Side-chain swaps in a nanobody against a Microbulbifer thioredoxin family protein

The target is a thioredoxin family protein from Microbulbifer, and the sequence used here may represent just one domain of it.

Target sequence: MSSSDYWEPYSAERLETARSEGRAVLANMTAAWCITCLMNEKAVLSSTEVSDALERLNVVALKGDWTNQDPRISELLAKYGRTSVPLYLLYPADGGDAKILPQILSQDDLLQELENAVDSPLSTGVTQ

The binder is a nanobody (VHH) of 112 residues. Residues are numbered sequentially along each chain, not by an antibody convention.

Starting nanobody: EVQLVESGGGLVQAGGSLRLSCVASGIISEDRLIAWYRQPPGNERDWVATIMNDITIYADSVKGRFTVSRDNAKNTLYLQMNSLEPEDTATYYCWDSESDIWGQGTLVTVSS

Backbone model:
Amino acid sequence: MSSSDYWEPYSAERLETARSEGRAVLANMTAAWCITCLMNEKAVLSSTEVSDALERLNVVALKGDWTNQDPRISELLAKYGRTSVPLYLLYPADGGDAKILPQILSQDDLLQELENAVDSPLSTGVTQ
Amino acid sequence: EVQLVESGGGLVQAGGSLRLSCVASGIISEDRLIAWYRQPPGNERDWVATIMNDITIYADSVKGRFTVSRDNAKNTLYLQMNSLEPEDTATYYCWDSESDIWGQGTLVTVSS
Repeated sequence: MSSSDYWEPYSAERLETARSEGRAVLANMTAAWCITCLMNEKAVLSSTEVSDALERLNVVALKGDWTNQDPRISELLAKYGRTSVPLYLLYPADGGDAKILPQILSQDDLLQELENAVDSPLSTGVTQ
Repeated sequence: EVQLVESGGGLVQAGGSLRLSCVASGIISEDRLIAWYRQPPGNERDWVATIMNDITIYADSVKGRFTVSRDNAKNTLYLQMNSLEPEDTATYYCWDSESDIWGQGTLVTVSS
């Protein structure tokens, strides 16, 4: 079980560096008191399937600890219209806008989203 | 809209006990996540404890000494603080996560 070891601390600088390297980024804004966050971590984010996918797809995983309402994390929450955690953002490898993932995570859906974040569209995006 | 008012703060000697109250105005369902925070003088605000339904979660620094409880008939949450230490000196706030509403705070001073 090395899934919890893959998180790096969130910062705007680390996010920008990862994106400039052409890597997709999974950003996880969480808190020790957040019951939904704890459930998602136990059910989905700690799984070997997710950690293996992050490694295979070269996705940078950033965790923002909002336990004490760090204003740098509050700023990110506000940018996406959130007043609290969880917030899961998936930044695609091609540099496009982050996708907001559901507050209640599904392992299968997350794995598919990770694949999509590193793949380039093959068509106009609407013909498949 | 929720409004929160804390009370029960005061001066207490180390080793003593104090019970804080957070009275909510308006209807608060049991499934709302309400938390206690504290801000020591000259420091940032720290999370203390959380309650949602019957689930309570505590910061490591207060586990075993503090207990959160709820009295739904009075629309009130309590923070029972035992074995107080000078490091517990702070202004204590309750916070409603859904509305992002804070109370005005109540000061607790623990003397050695």

The site centres on the target's Trp33, which lies in a loop with Ala32. Ile35 sits in a nearby helix, and another loop supplies the polar residues Thr67, Asn68 and Gln69. All structures and binding effects described here are predicted by computation, and none has been measured.

The starting nanobody surrounds Trp33 with Leu33 of CDR1, Thr50 and Ile57 of CDR2, Trp95 of CDR3, and the framework residues Tyr37 and Trp47. Its Met52, Ile55 and Ile57 cover Ile35, while Tyr37, Trp47 and Trp102 engage the polar loop. Each round applies one or more swaps to the baseline, the best design so far, which is initially this starting sequence.

1. The nanobody receives two swaps, Met52Trp in CDR2 and Ser97Tyr in CDR3. Met52 rests against the target's Ile35, whereas Ser97 has no lasting contact. The variant scores far below the baseline, and its placement on the target is uncertain. Two large aromatic side chains may crowd the interface, but their effects cannot be separated.

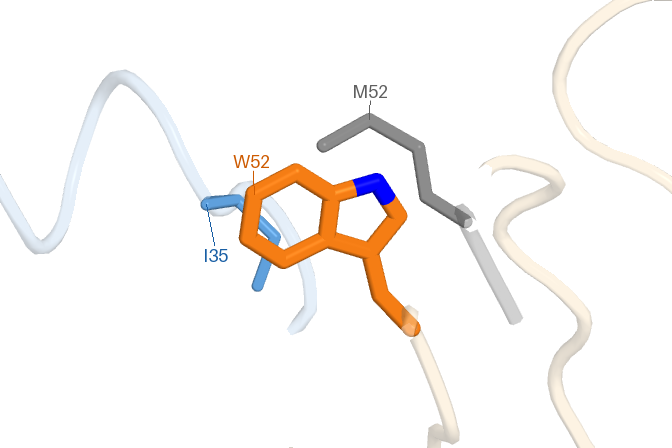
Met52Trp beside the target's Ile35, with the old side chain in gray, the new one in orange and target residues in blue. Each close-up shows one of several predicted models, with close polar atoms joined by dashes; a bond that most other predictions lack is treated as absent in the text.

2. Trp95Phe reduces the size of a CDR3 ring that lies against the target's Trp33. This design falls far below the baseline, with no dependable binding arrangement. Phenylalanine is aromatic too, so the loss suggests that the position needs the breadth or particular shape of tryptophan's indole ring.

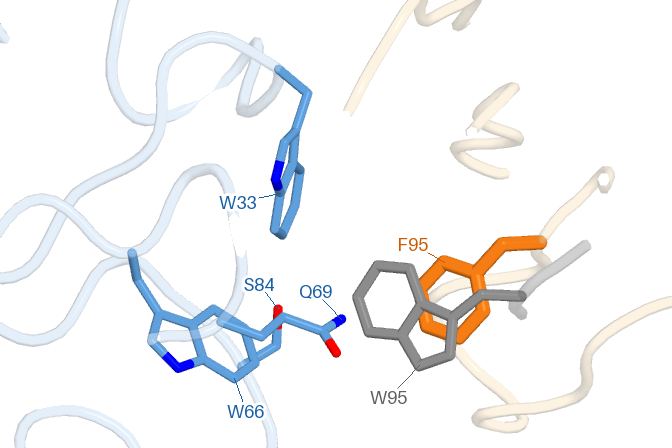
Trp95Phe with the target's Trp33, Trp66, Gln69 and Ser84.

3. In CDR1, Leu33Arg replaces a hydrophobic contact with the target's Trp33 by a long, charged side chain. The result scores below the baseline and cannot be docked with confidence. Arginine can stack on aromatic rings, but here the cost of partly burying its charge may outweigh that benefit.

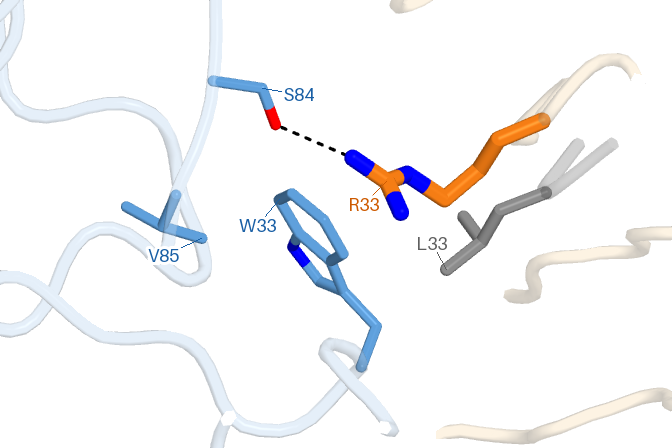
Leu33Arg with the target's Trp33, Ser84 and Val85.

4. Met52Trp is combined with Trp95Phe, altering the nanobody's contacts with the target's Ile35 and Trp33 respectively. The pair scores well below the baseline and leaves the complex poorly defined. Trp95Phe causes a large loss by itself, so this round shows only that tryptophan at position 52 does not rescue it.

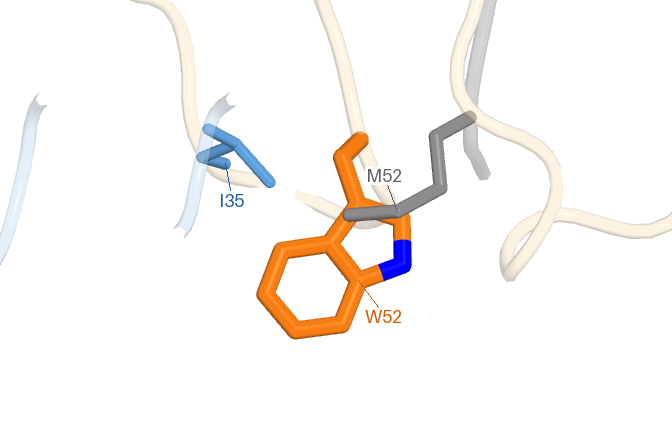
Met52Trp next to the target's Ile35.

5. Glu98Arg reverses the charge of a CDR3 residue that has no regular partner on the target. The score drops far below the baseline, and no reliable pose emerges. Contacts do not explain this, although an effect on the shape or overall charge of CDR3 is possible.

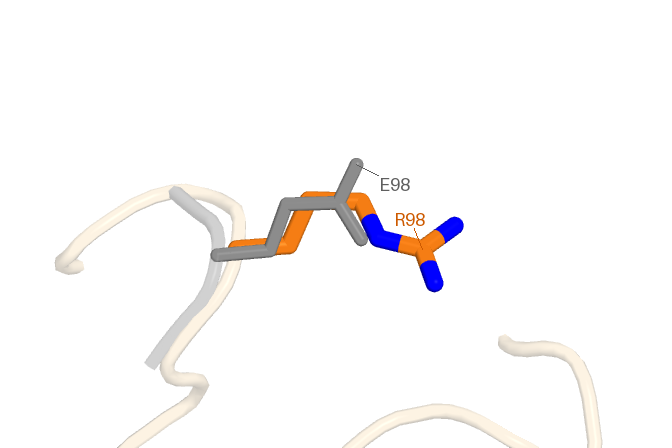
Glu98Arg laid onto the baseline's pose, with no target residue near enough to be drawn.

6. Met52Glu puts an acid in place of the methionine touching the target's Ile35, and Asp100Phe replaces a CDR3 residue without steady contacts. Together they score below the baseline, with the nanobody's position left in doubt. A carboxylate would be a poor neighbour for isoleucine, but either swap could be responsible.

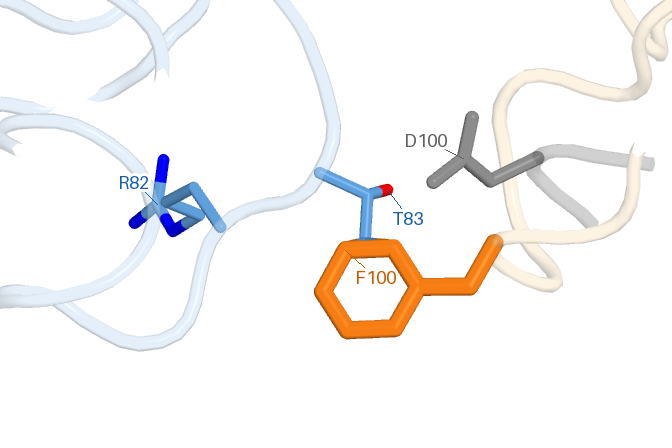
Asp100Phe with the target's Arg82 and Thr83.

7. Ile57Thr and Trp95Tyr are made together. The nanobody's Ile57 bridges the target's Trp33 and Ile35, while its Trp95 also meets Trp33. The design lands far below the baseline and has no trustworthy pose. Both replacements are smaller and carry a hydroxyl, so either could weaken the predicted hydrophobic packing.

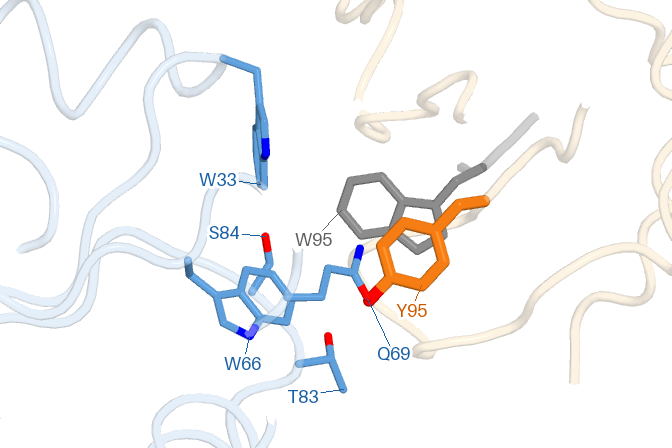
Trp95Tyr with the target's Trp33, Trp66, Gln69, Thr83 and Ser84.

8. Trp95Asn exchanges the CDR3 indole that meets the target's Trp33 for a small amide. It scores far below the baseline, and the binding geometry is unresolved. Asparagine can form hydrogen bonds, as the indole nitrogen can, but probably leaves much of the ring's space empty.

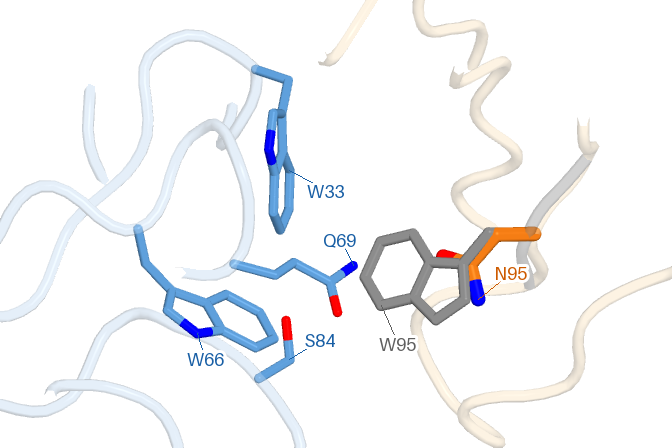
Trp95Asn laid onto the baseline's pose, with the target's Trp33, Trp66, Gln69 and Ser84.

9. Ser97Thr adds a methyl group to a CDR3 serine that makes no consistent contact with the target. The variant comes in below the baseline, without a convincing placement. No lost contact accounts for this, though branching close to the backbone may suit the loop poorly.

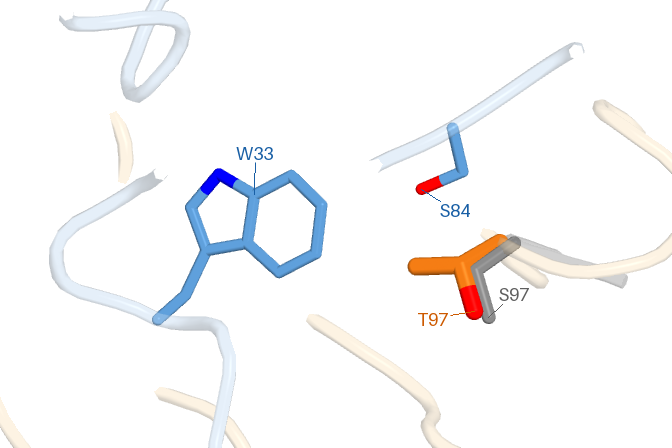
Ser97Thr with the target's Trp33 and Ser84.

10. At the same unengaged serine, Ser97Arg introduces much greater reach and a positive charge. This swap scores below the baseline, and its contacts cannot be assigned reliably. Arginine may be too long for the space, or its charge may find no partner.

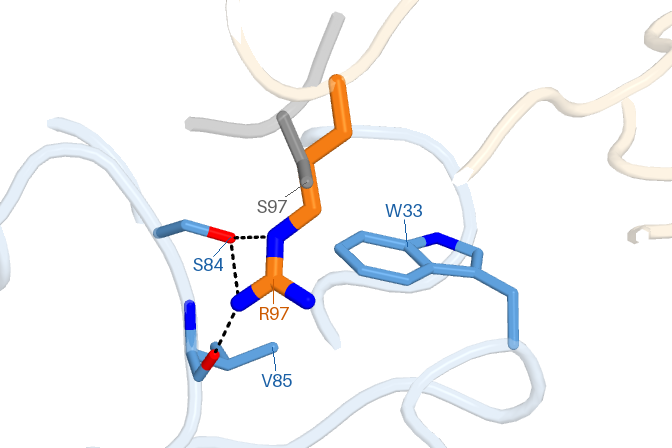
Ser97Arg with the target's Trp33, Ser84 and Val85.

11. Trp95Ile places a branched aliphatic side chain where the nanobody's indole meets the target's Trp33. Its score is far below the baseline, and the pose is uncertain. Together with the phenylalanine and asparagine results, this suggests that a large, flat surface is needed and that hydrophobicity alone is insufficient.

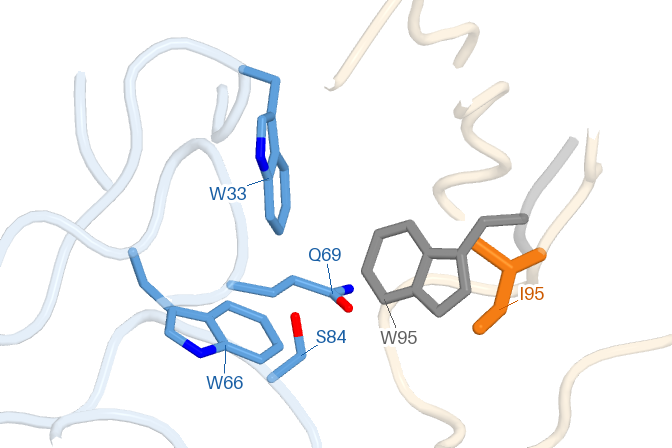
Trp95Ile with the target's Trp33, Trp66, Gln69 and Ser84.

12. Ser97Asn gives a short amide to the CDR3 position where serine has no stable contact. The design scores above the baseline and replaces it. Asn97 forms a hydrogen bond to the target's Ser84, and the nanobody's Trp95 gains contact with Gln69. Asparagine appears to reach a partner that serine and threonine cannot hold, without the length or charge of arginine.

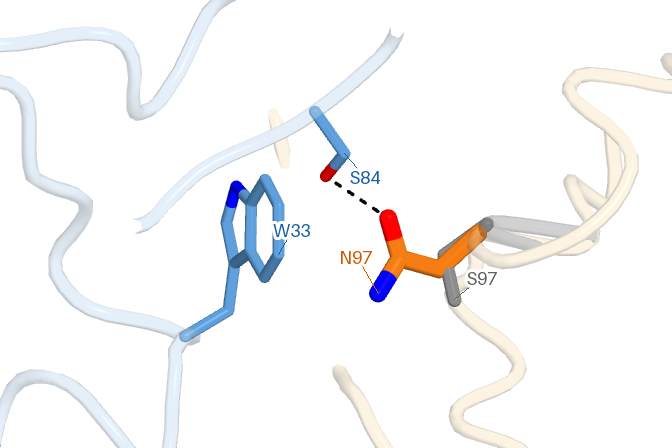
Ser97Asn with the target's Trp33 and Ser84.

13. Two CDR2 swaps, Met52Gln and Asp54Gly, are added to the Asn97 design. Met52 lies against the target's Ile35, and Asp54 has no persistent contact. The combination scores above the baseline, so both are carried forward. Gln52 only grazes Ile35 and Gly54 gains no partner, leaving the improvement unexplained by contacts. Glycine may ease the CDR2 turn, or glutamine may suit a partly exposed position, but neither swap can take the credit alone.

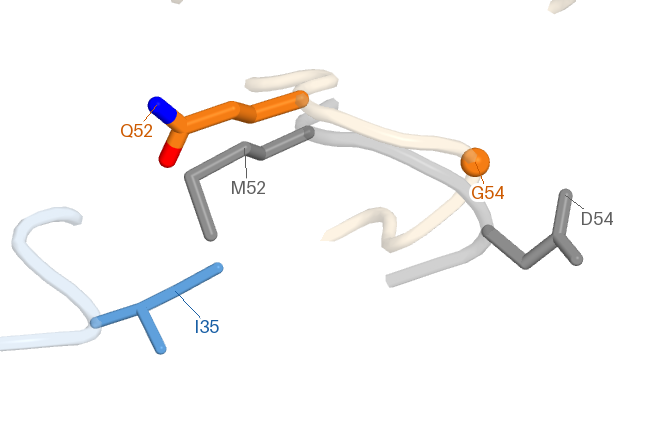
Met52Gln and Asp54Gly with the target's Ile35.

14. Thr50Tyr enlarges a small CDR2 residue that sits against the target's Trp33. The variant scores far below the baseline, and no clear docking arrangement remains. Threonine probably occupies a tight space at the centre of the interface, where a phenol ring would push the partners apart.

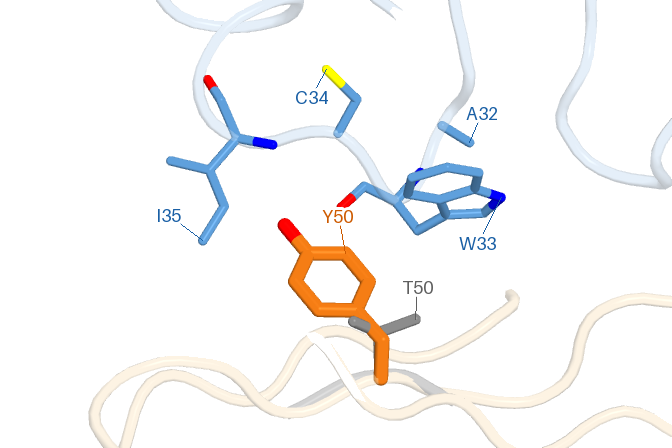
Thr50Tyr laid onto the baseline's pose, with the target's Ala32, Trp33, Cys34 and Ile35.

15. Ile57Leu moves the branch point of the CDR2 side chain that touches the target's Trp33 and Ile35. Scoring above the baseline, this design becomes the new one. Leu57 keeps the Trp33 contact and trades Ile35 for the helical residue Leu38. Since size and hydrophobicity hardly change, the gain probably comes from a better fit of shape.

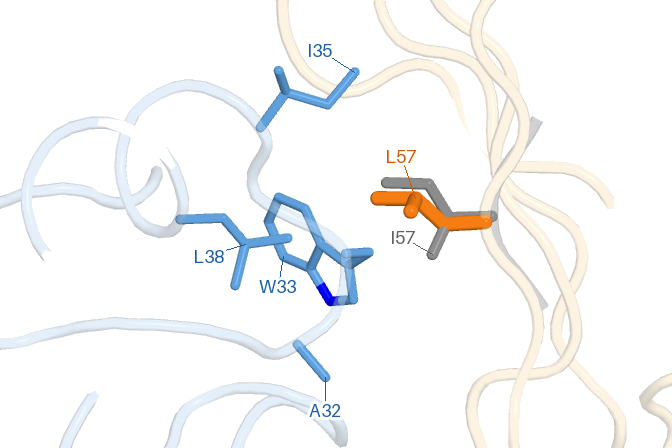
Ile57Leu with the target's Ala32, Trp33, Ile35 and Leu38.

16. Gln52Met restores the original CDR2 residue at a position where glutamine now rests against the target's Ile35. The reversion scores far below the baseline and loses a well-defined pose. Glutamine is thus preferred once Gly54 and Leu57 are present, although methionine seems the more natural partner for isoleucine. A chain that touches Ile35 while presenting a neutral polar tip to water may fit best, but the contacts do not establish this.

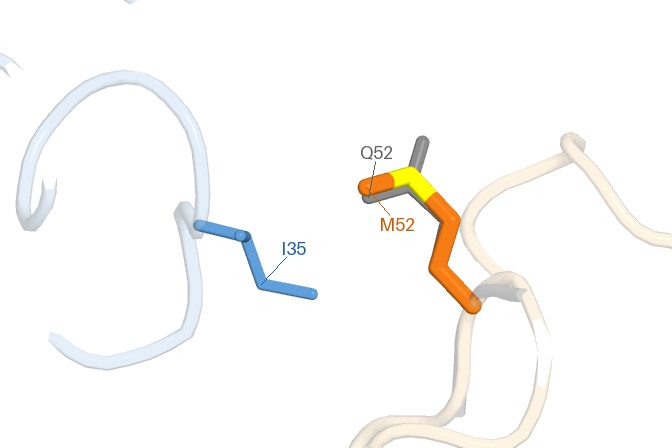
Gln52Met laid onto the baseline's pose, beside the target's Ile35.

17. Asn97Thr replaces the CDR3 amide that hydrogen-bonds to the target's Ser84. The score falls below the baseline, which is retained. Thr97 merely brushes Trp33 and Ser84. Elsewhere, the nanobody's Thr50 gains a hydrogen bond to the Trp33 backbone, while Gln52 loses its contact with Ile35. As in round 9, threonine is disfavored, plausibly because it is branched and too short to secure Ser84.

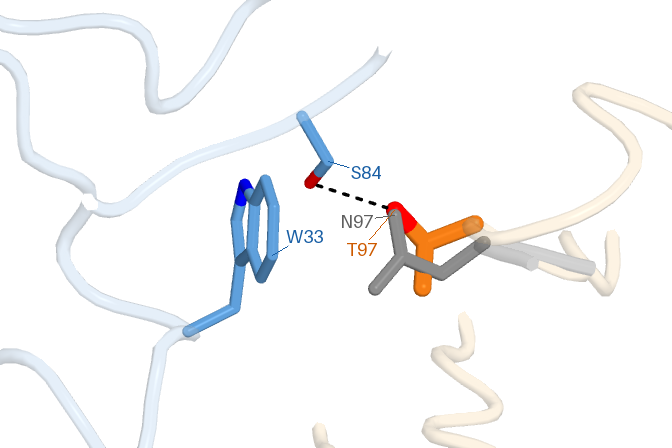
Asn97Thr with the target's Trp33 and Ser84.

The best design is that of round 15, carrying Met52Gln, Asp54Gly, Ile57Leu and Ser97Asn. It scores far above the starting nanobody, although its predicted interface is only moderately confident.

Final nanobody: EVQLVESGGGLVQAGGSLRLSCVASGIISEDRLIAWYRQPPGNERDWVATIQNGITLYADSVKGRFTVSRDNAKNTLYLQMNSLEPEDTATYYCWDNESDIWGQGTLVTVSS

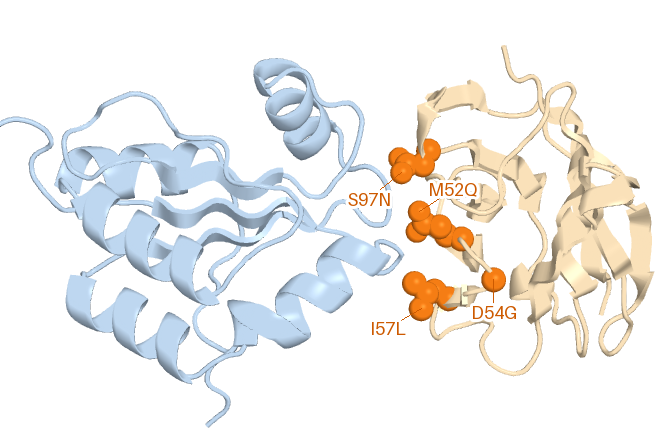
The final complex, with the target in pale blue, the nanobody in pale orange and the side chains that differ from the start as orange spheres.

For this target, the predictions favor a binder that closely encloses Trp33. In the nanobody, that means leucine at position 33, a small residue such as threonine at 50, leucine at 57, where it also reaches the target's Leu38, and tryptophan at 95, which in the final model touches Trp66 and Gln69 as well. Beside the target's Ile35, they favor glutamine at 52 in the company of Gly54 and Ile55. A short, neutral amide at 97 supplies the hydrogen bond to Ser84.

The framework carries the rest of the modelled interface, though its residues are not varied here. Tyr37 hydrogen-bonds to the target's Trp33, Gln69 and the Thr67 backbone. Trp47 lies against Ala32, Trp33 and Thr67 and makes a backbone hydrogen bond with Asn68, while Trp102 meets Gln69.

The predictions argue against shrinking the nanobody's Trp95, enlarging Thr50, returning to methionine at 52 in the final design, placing threonine at 97, or introducing arginine at 33, 97 or 98.